Scientist: The target is Tis1, an immunity protein from Pseudomonas aeruginosa, and the binder is an antibody Fv.

Target: MAIEKGEAFARRDIYIDYDFEDVTYRWDHRQGTIHVRFYGEAESPEPVEHDNRLFNDALRFGREITREEYETGFPKG

Starting binder: VH: QVQLQQWGAGLLKPSETLSLTCAVYGGSFGFTLLSWIRQPPGKGLEWIGEIIVGVGTSYNPSLKSRVTMSVDTSKNQFSLKVSSVTAADTAVYFCARSDLSPFKKQVWGKGTTVTVSS VL: QSVLTQPPSASGTPGQRVSISCSGSSSNIGSHDVWWYQQLPGTAPKLLIFFDDLRPSGVPDRFSGSKSGTSASLAISGLRSEDEADYYCAAWDDSLDALVFGTGTKVTVL

Predicted structure:
Amino acid sequence: MAIEKGEAFARRDIYIDYDFEDVTYRWDHRQGTIHVRFYGEAESPEPVEHDNRLFNDALRFGREITREEYETGFPKG
Amino acid sequence: QVQLQQWGAGLLKPSETLSLTCAVYGGSFGFTLLSWIRQPPGKGLEWIGEIIVGVGTSYNPSLKSRVTMSVDTSKNQFSLKVSSVTAADTAVYFCARSDLSPFKKQVWGKGTTVTVSS
Amino acid sequence: QSVLTQPPSASGTPGQRVSISCSGSSSNIGSHDVWWYQQLPGTAPKLLIFFDDLRPSGVPDRFSGSKSGTSASLAISGLRSEDEADYYCAAWDDSLDALVFGTGTKVTVL
Repeated sequence: MAIEKGEAFARRDIYIDYDFEDVTYRWDHRQGTIHVRFYGEAESPEPVEHDNRLFNDALRFGREITREEYETGFPKG
Repeated sequence: QVQLQQWGAGLLKPSETLSLTCAVYGGSFGFTLLSWIRQPPGKGLEWIGEIIVGVGTSYNPSLKSRVTMSVDTSKNQFSLKVSSVTAADTAVYFCARSDLSPFKKQVWGKGTTVTVSS
Repeated sequence: QSVLTQPPSASGTPGQRVSISCSGSSSNIGSHDVWWYQQLPGTAPKLLIFFDDLRPSGVPDRFSGSKSGTSASLAISGLRSEDEADYYCAAWDDSLDALVFGTGTKVTVL
């Protein structure tokens, strides 16, 4: 499991970095929504579904990051 | 309508392994919270652990060394094992399922009474 | 021993408002959402309140939750005989790394 506290999805917001695909994700636990932010971009206005393939790759192979890291964003390489 | 049915052996001797199973009917199994909670006779509730299918598992640290939870996605079932039981493990054991994306409902099984003889 | 403390009992007459406190700390209620459960005699718990103050579908609006600092409260307005039950708060605790249920409150309708 690449996410150190994957079980936290029920308890708190989770932020994920998946640098292989230059993408980050935000889990809003109260709304139950998944948001995507590609490197160098603003957060996409449309949420993604939990069965989204790239999101599931990020869960498996990505790393957990802080809210500040997500909100700052990662530069396009 | 989501419904849970739970079963398992209810009478154990000390040192045996408790094994319980919970089946989910009428609801999705993926990306939901699947939990086990127990309640000793006349006492309050104790969280044992939870699984989010495809994400991860969390156990109460006070029990973690003796607890294993698992999922059988082909049968829509999840299970609890508690090893090396003692009289302190005597309780009613409940399974529960919660929606996550978004939260809408939480459904509990009816409970399984487990007695560990002395 | 629970880190979430509730009064052991509360009572009221039909139509009254009853409030149940849940006292915690910065490691639980102060940092995490509070959930409330009703447990009728001989049955499994039923979720009444989630995320501090939201009700699942089917829970009457006479049940309400609130939180201030490290304490939470469940209020039952318009008390009815069917509200006679045990009530538990719950919250995640960072120090215990676990979900914790409160000590429980038995509500009696007089």

What does the site look like?

Colleague: One part is a helical stretch carrying Tis1 Phe9, Ala10 and Arg11. Beside it lie Trp27 on a strand and His29, Arg30 and His50 in loops. Every structure and binding outcome here comes from computation, not experiment. HC and LC mark the binder's heavy and light chains, each numbered sequentially.

Scientist: What happens with HC leucine 33 to isoleucine?

Colleague: HC Leu33 rests against Tis1 Ala10. The candidate is predicted to bind worse, so the starting design remains the template, our best so far. Isoleucine still reaches Ala10, but HC Ser101 loses its contacts with Tis1 Trp27 and Gly32. Branching nearer the backbone may nudge the neighbouring loops.

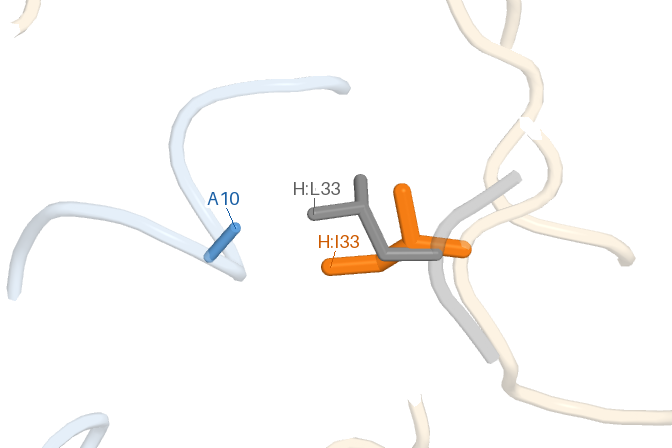
HC leucine 33 to isoleucine beside Tis1 Ala10, with the old side chain gray, the new one orange and target residues blue. Each close-up shows one of several predicted models, with close polar atoms joined by dashes; the text counts only contacts that most of the models share.

Scientist: And HC proline 102 to asparagine?

Colleague: The proline only grazes Tis1 Gln31 and Gly32. Predicted binding is about the same, and the template stays. Asparagine finds no steady partner, which suggests this side chain contributes little directly.

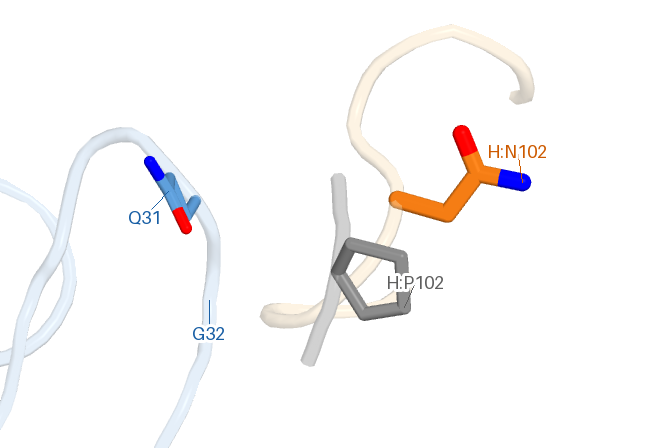
HC proline 102 to asparagine, near Tis1 Gln31 and Gly32.

Scientist: What about LC phenylalanine 51 to glutamate?

Colleague: The ring lies against Tis1 His29 and Arg30. This candidate is predicted to bind worse and is dropped. Glutamate forms a salt bridge with Arg30, but that apparently cannot replace a broad ring covering both residues.

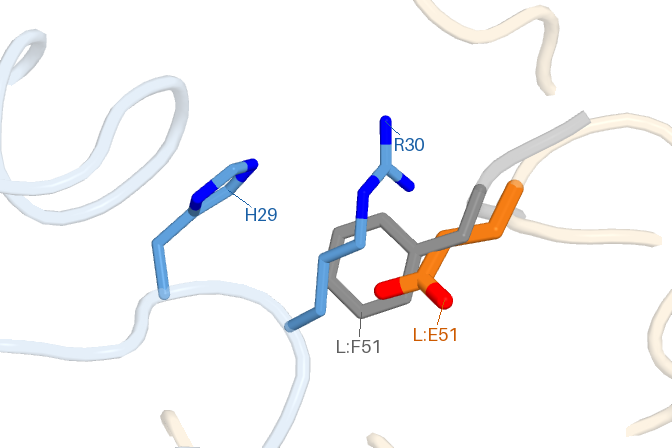
LC phenylalanine 51 to glutamate, with Tis1 His29 and Arg30.

Scientist: How does HC serine 101 to leucine fare?

Colleague: The serine touches Tis1 Trp27 and hydrogen-bonds to the Gly32 backbone. With leucine, the design is predicted to bind worse, so serine stays. Leucine contacts Tis1 Trp27, Gly32 and His50, but the hydrogen bond goes and HC Phe31 leaves Tis1 Phe9. The extra bulk may displace existing packing.

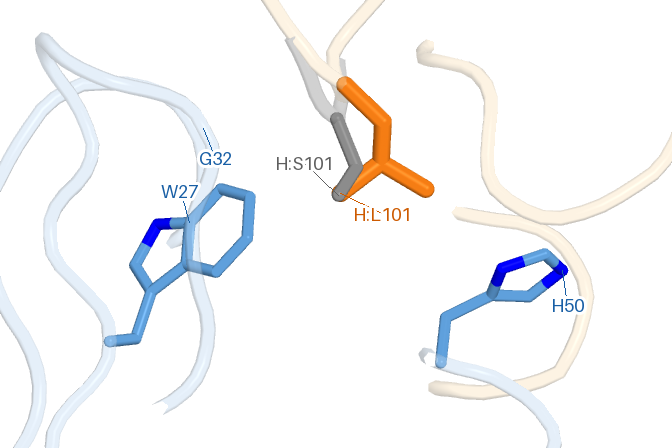
HC serine 101 to leucine, among Tis1 Trp27, Gly32 and His50.

Scientist: Suppose we pair HC phenylalanine 31 to methionine with HC valine 55 to methionine.

Colleague: HC Phe31 sits against Tis1 Phe9, Trp27 and His50, and HC Val55 against Tis1 Gly6 and Phe9. The pair is predicted to bind far worse and is discarded. No reliable bound arrangement emerges. Removing a ring from that aromatic cluster is a plausible cause, but this candidate cannot separate the swaps.

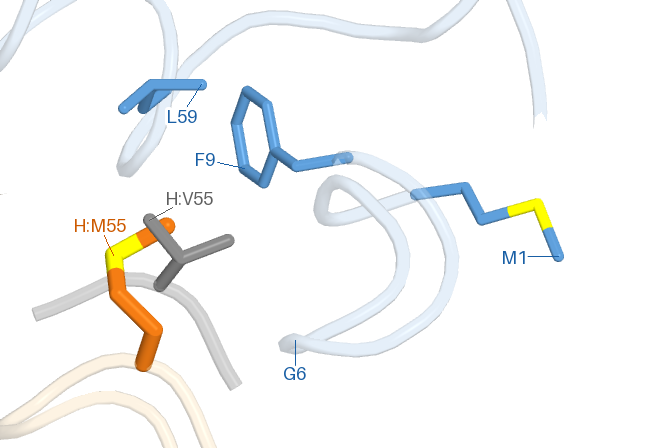
HC valine 55 to methionine, with Tis1 Met1, Gly6, Phe9 and Leu59.

Scientist: What about HC valine 55 to leucine with HC serine 101 to proline?

Colleague: These replace the valine on Tis1 Gly6 and Phe9 and the serine on Trp27 and Gly32. The candidate is predicted to bind about equally well, leaving the template unchanged. The binder shifts: HC Leu55 meets Tis1 Phe9, Trp27 and Phe55 and makes a backbone hydrogen bond with Ala2, while HC Pro101 lies along Tis1 Arg30 to Gly32. Packing is lost elsewhere, so gains and losses may cancel.

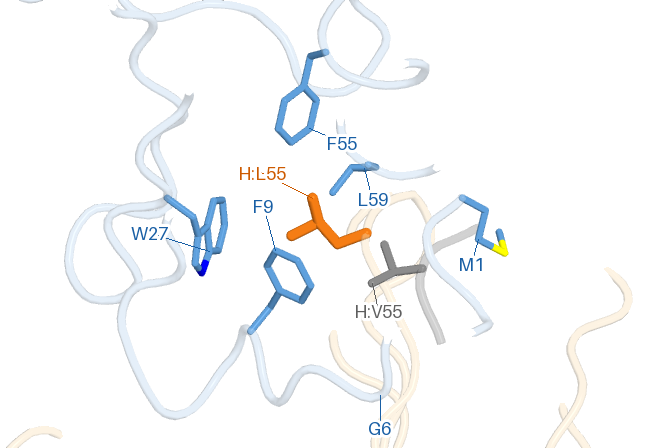
HC valine 55 to leucine, with Tis1 residues including Gly6, Phe9, Trp27 and Phe55.

Scientist: And HC valine 55 to leucine with HC proline 102 to asparagine?

Colleague: Again the valine touches Tis1 Gly6 and Phe9, while the proline skims Gln31 and Gly32. This pair is predicted to bind slightly better and becomes the template. HC Leu55 keeps valine's partners and adds a backbone-to-backbone hydrogen bond with Tis1 Gly6. HC Asn102 has no steady contact, but HC Leu100 now reaches Tis1 Phe9 and Trp27, perhaps covering those rings more fully. Asparagine alone makes little difference, so the gain may come from leucine or from the combination.

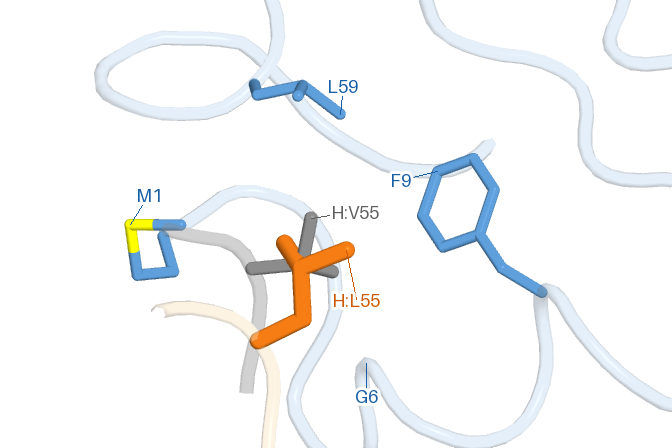
HC valine 55 to leucine, beside Tis1 Met1, Gly6, Phe9 and Leu59.

Scientist: On that template, what does LC histidine 32 to tyrosine do?

Colleague: The histidine has no lasting contact with Tis1. Predicted binding hardly moves, and the swap is left out. Tyrosine leans on Tis1 Arg11, but HC Leu55 loses its backbone hydrogen bond, possibly offsetting the gain.

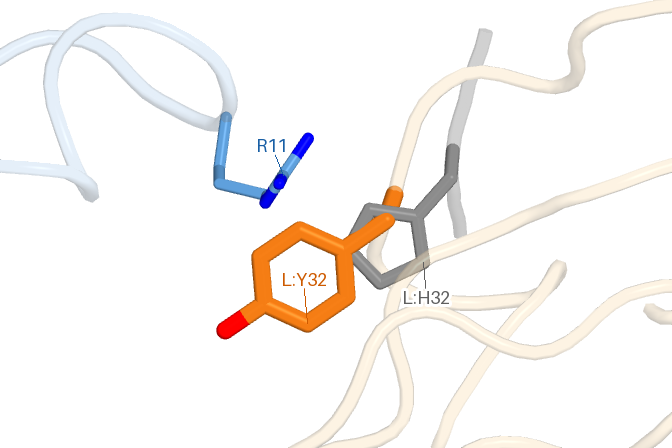
LC histidine 32 to tyrosine, next to Tis1 Arg11.

Scientist: How about HC phenylalanine 31 to isoleucine?

Colleague: That ring still contacts Tis1 Phe9, Trp27 and His50. Without it, the candidate is predicted to bind far worse, so phenylalanine stays. There is no dependable pose to inspect, but hydrophobicity alone seems insufficient here. The aromatic cluster probably needs a large, flat partner.

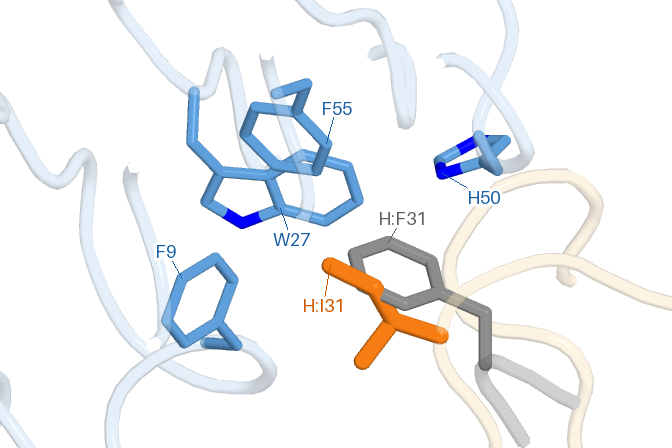
HC phenylalanine 31 to isoleucine, with Tis1 Phe9, Trp27, His50 and Phe55.

Scientist: What does HC serine 101 to proline do as a single swap?

Colleague: In this template the serine only brushes Tis1 Gln31 and Gly32. The candidate is predicted to bind far worse and is set aside, with no trustworthy pose. It differs from the earlier, tolerated HC Pro101 candidate only in having asparagine instead of proline at 102. Proline restricts the backbone, so its effect likely depends on the surrounding loop.

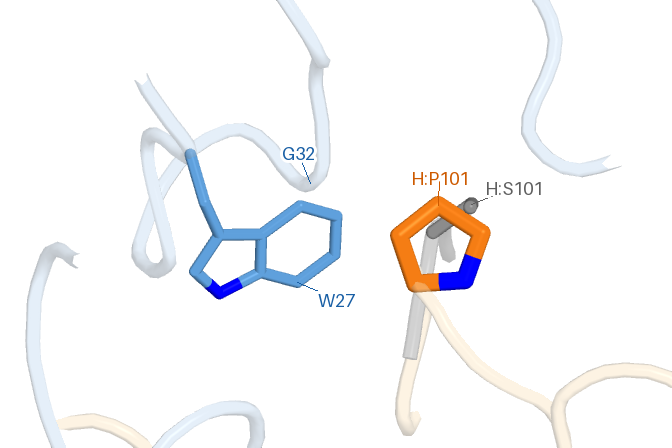
HC serine 101 to proline, near Tis1 Trp27 and Gly32.

Scientist: And HC glycine 56 to asparagine?

Colleague: The glycine makes only glancing contact with Tis1 Glu7. The asparagine version is predicted to bind worse and is not kept. It hydrogen-bonds to the backbones of Tis1 Glu4 and Gly6 and touches Lys5. However, the hydrogen bonds from HC Leu55 to Tis1 Gly6 and from LC Asp33 to Tis1 His29 disappear. Making room for a side chain may cost more than it returns.

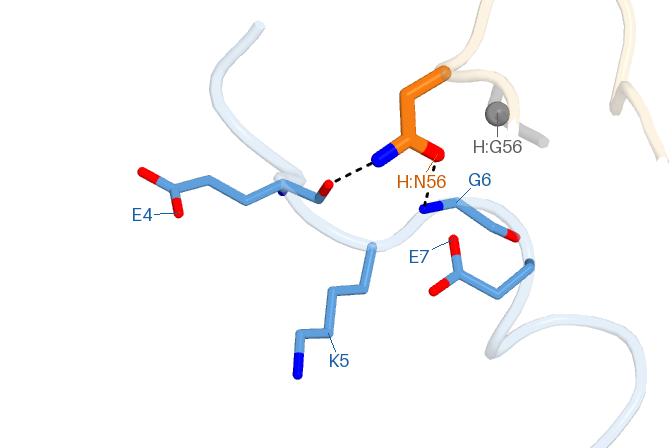
HC glycine 56 to asparagine, alongside Tis1 Glu4, Lys5, Gly6 and Glu7.

Scientist: What about HC phenylalanine 31 to valine?

Colleague: This is the ring against Tis1 Phe9, Trp27 and His50. The design is predicted to bind worse, and the template holds. The binder repositions, with valine touching only His50. As with isoleucine, a small branched side chain seems unable to span the cluster.

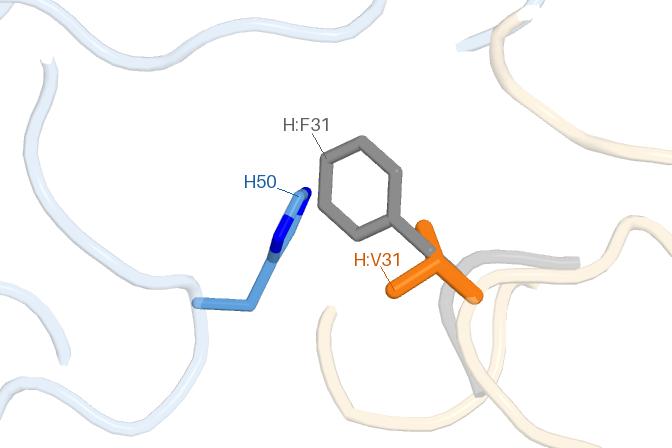
HC phenylalanine 31 to valine by Tis1 His50, with the old binder laid onto the new pose.

Scientist: How does HC serine 101 to aspartate compare?

Colleague: The serine sits just within reach of Tis1 Gln31 and Gly32. Predicted binding is essentially unchanged, so serine remains. Aspartate rests on Gly32 but comes near Tis1 Glu49, another negative charge. A small polar residue appears to fit, though repulsion may cancel any benefit.

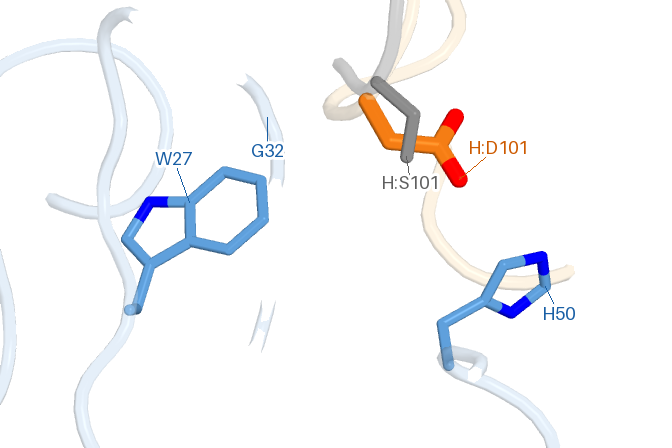
HC serine 101 to aspartate, with Tis1 Trp27, Gly32 and His50.

Scientist: Take HC leucine 55 to isoleucine together with LC alanine 98 to leucine.

Colleague: HC Leu55 contacts Tis1 Gly6 and Phe9, with its backbone bond to Gly6, while LC Ala98 has no steady partner. The pair is predicted to bind much like the template and is not adopted. Isoleucine keeps the packing and adds Tis1 Leu59 but lacks the hydrogen bond, perhaps an even trade. LC Leu98 makes no lasting contact either.

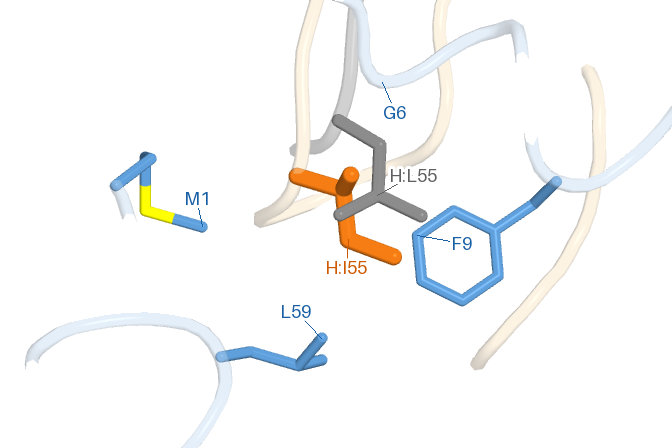
HC leucine 55 to isoleucine, among Tis1 Met1, Gly6, Phe9 and Leu59.

Scientist: What happens with HC phenylalanine 103 to arginine?

Colleague: This phenylalanine has no consistent contact with Tis1. The candidate is predicted to bind better and becomes the template. Arginine hydrogen-bonds to the backbone of Tis1 Ala10, although HC Leu33 loses its packing there. A long hydrogen-bond donor can reach a carbonyl that a ring cannot satisfy, which likely explains the gain.

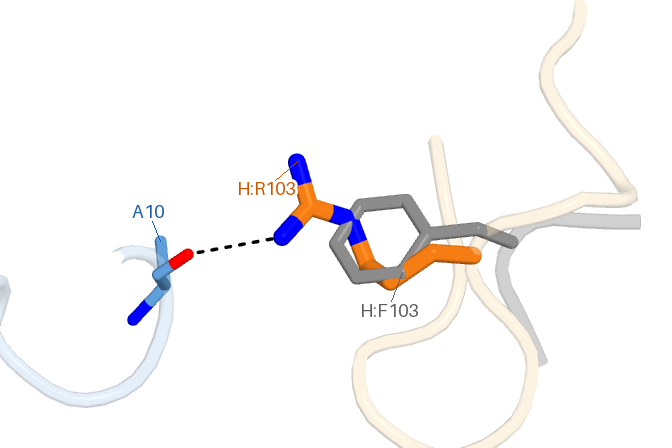
HC phenylalanine 103 to arginine, beside Tis1 Ala10.

Scientist: With arginine in place, what about HC serine 101 to proline?

Colleague: The serine still just skims Tis1 Gln31 and Gly32. Once more the candidate is predicted to bind far worse and is dropped. No convincing pose emerges, so contacts cannot explain it, but the loop carrying HC Asn102 again seems intolerant of this proline.

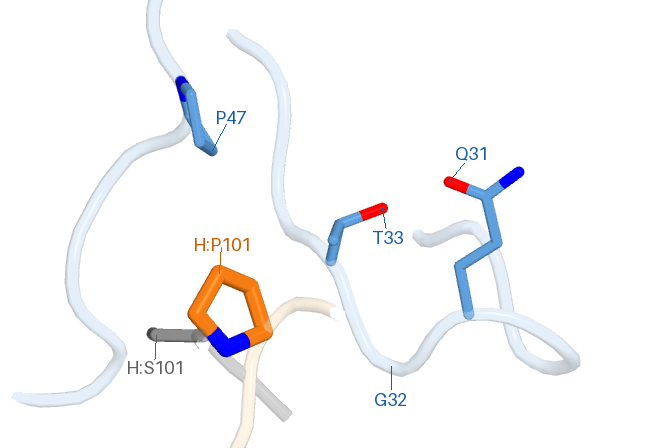
HC serine 101 to proline near Tis1 Gln31, Gly32, Thr33 and Pro47, with the old binder laid onto the new pose.

Scientist: And LC phenylalanine 51 to glutamate on this template?

Colleague: The ring covers Tis1 His29 and Arg30 as before. Here the glutamate version is predicted to bind far worse, so the ring stays. LC Glu51 touches Arg30 and hydrogen-bonds to it through its own backbone, but leaves His29, which also loses its bond to LC Asp33. Both glutamate candidates suggest that covering Tis1 His29 matters.

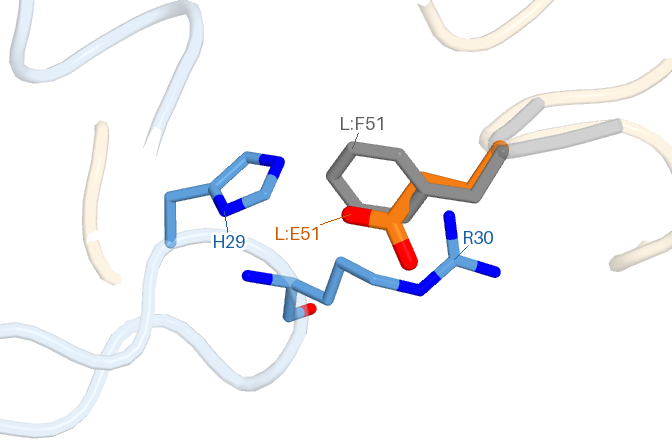
LC phenylalanine 51 to glutamate, facing Tis1 His29 and Arg30.

Scientist: What does LC aspartate 52 to glutamate do?

Colleague: The aspartate forms a salt bridge with Tis1 Arg30 in the starting design, but scarcely reaches it in this template. The candidate is predicted to bind slightly better, and the swap is kept. Glutamate makes that salt bridge, probably because its extra methylene carries the charge closer. HC Leu33 also regains Tis1 Ala10.

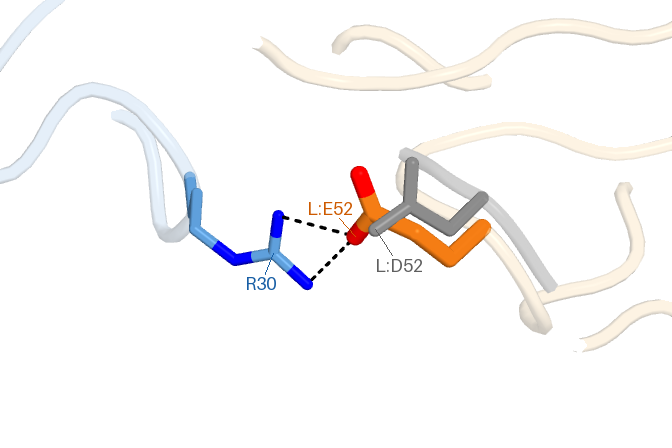
LC aspartate 52 to glutamate, next to Tis1 Arg30.

Scientist: Which design comes out best overall?

Colleague: The one combining HC valine 55 to leucine, HC proline 102 to asparagine, HC phenylalanine 103 to arginine and LC aspartate 52 to glutamate. It is predicted to bind far better than the start, with a confidently modelled interface.

Final binder: VH: QVQLQQWGAGLLKPSETLSLTCAVYGGSFGFTLLSWIRQPPGKGLEWIGEIIVGLGTSYNPSLKSRVTMSVDTSKNQFSLKVSSVTAADTAVYFCARSDLSNRKKQVWGKGTTVTVSS VL: QSVLTQPPSASGTPGQRVSISCSGSSSNIGSHDVWWYQQLPGTAPKLLIFFEDLRPSGVPDRFSGSKSGTSASLAISGLRSEDEADYYCAAWDDSLDALVFGTGTKVTVL

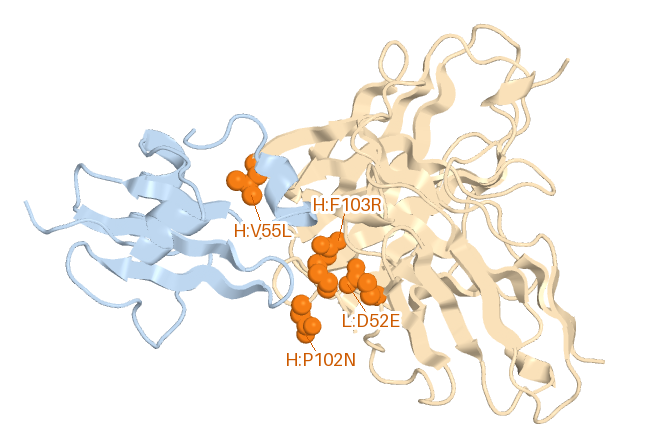
The whole final complex, with Tis1 pale blue, the binder pale orange and side chains that differ from the start as orange spheres.

Scientist: So what does Tis1 want from a binder?

Colleague: The predictions favor an aromatic ring at HC 31 against Tis1 Phe9, Trp27 and His50, supported by branched hydrophobic residues at HC 55 and HC 100. They also favor a long hydrogen-bond donor at HC 103 for the Tis1 Ala10 backbone. Around Tis1 His29 and Arg30, they prefer a ring at LC 51 and an acid with enough reach at LC 52. LC Asp33 engages that same loop, and HC Glu50 and LC Trp92 hold Tis1 Arg11, though these positions and HC 100 go untested.

They disfavor smaller aliphatic residues at HC 31, glutamate at LC 51, isoleucine at HC 33 and asparagine in place of HC Gly56. HC 101 is predicted to do best small and polar, avoiding leucine and, when HC 102 is asparagine, proline.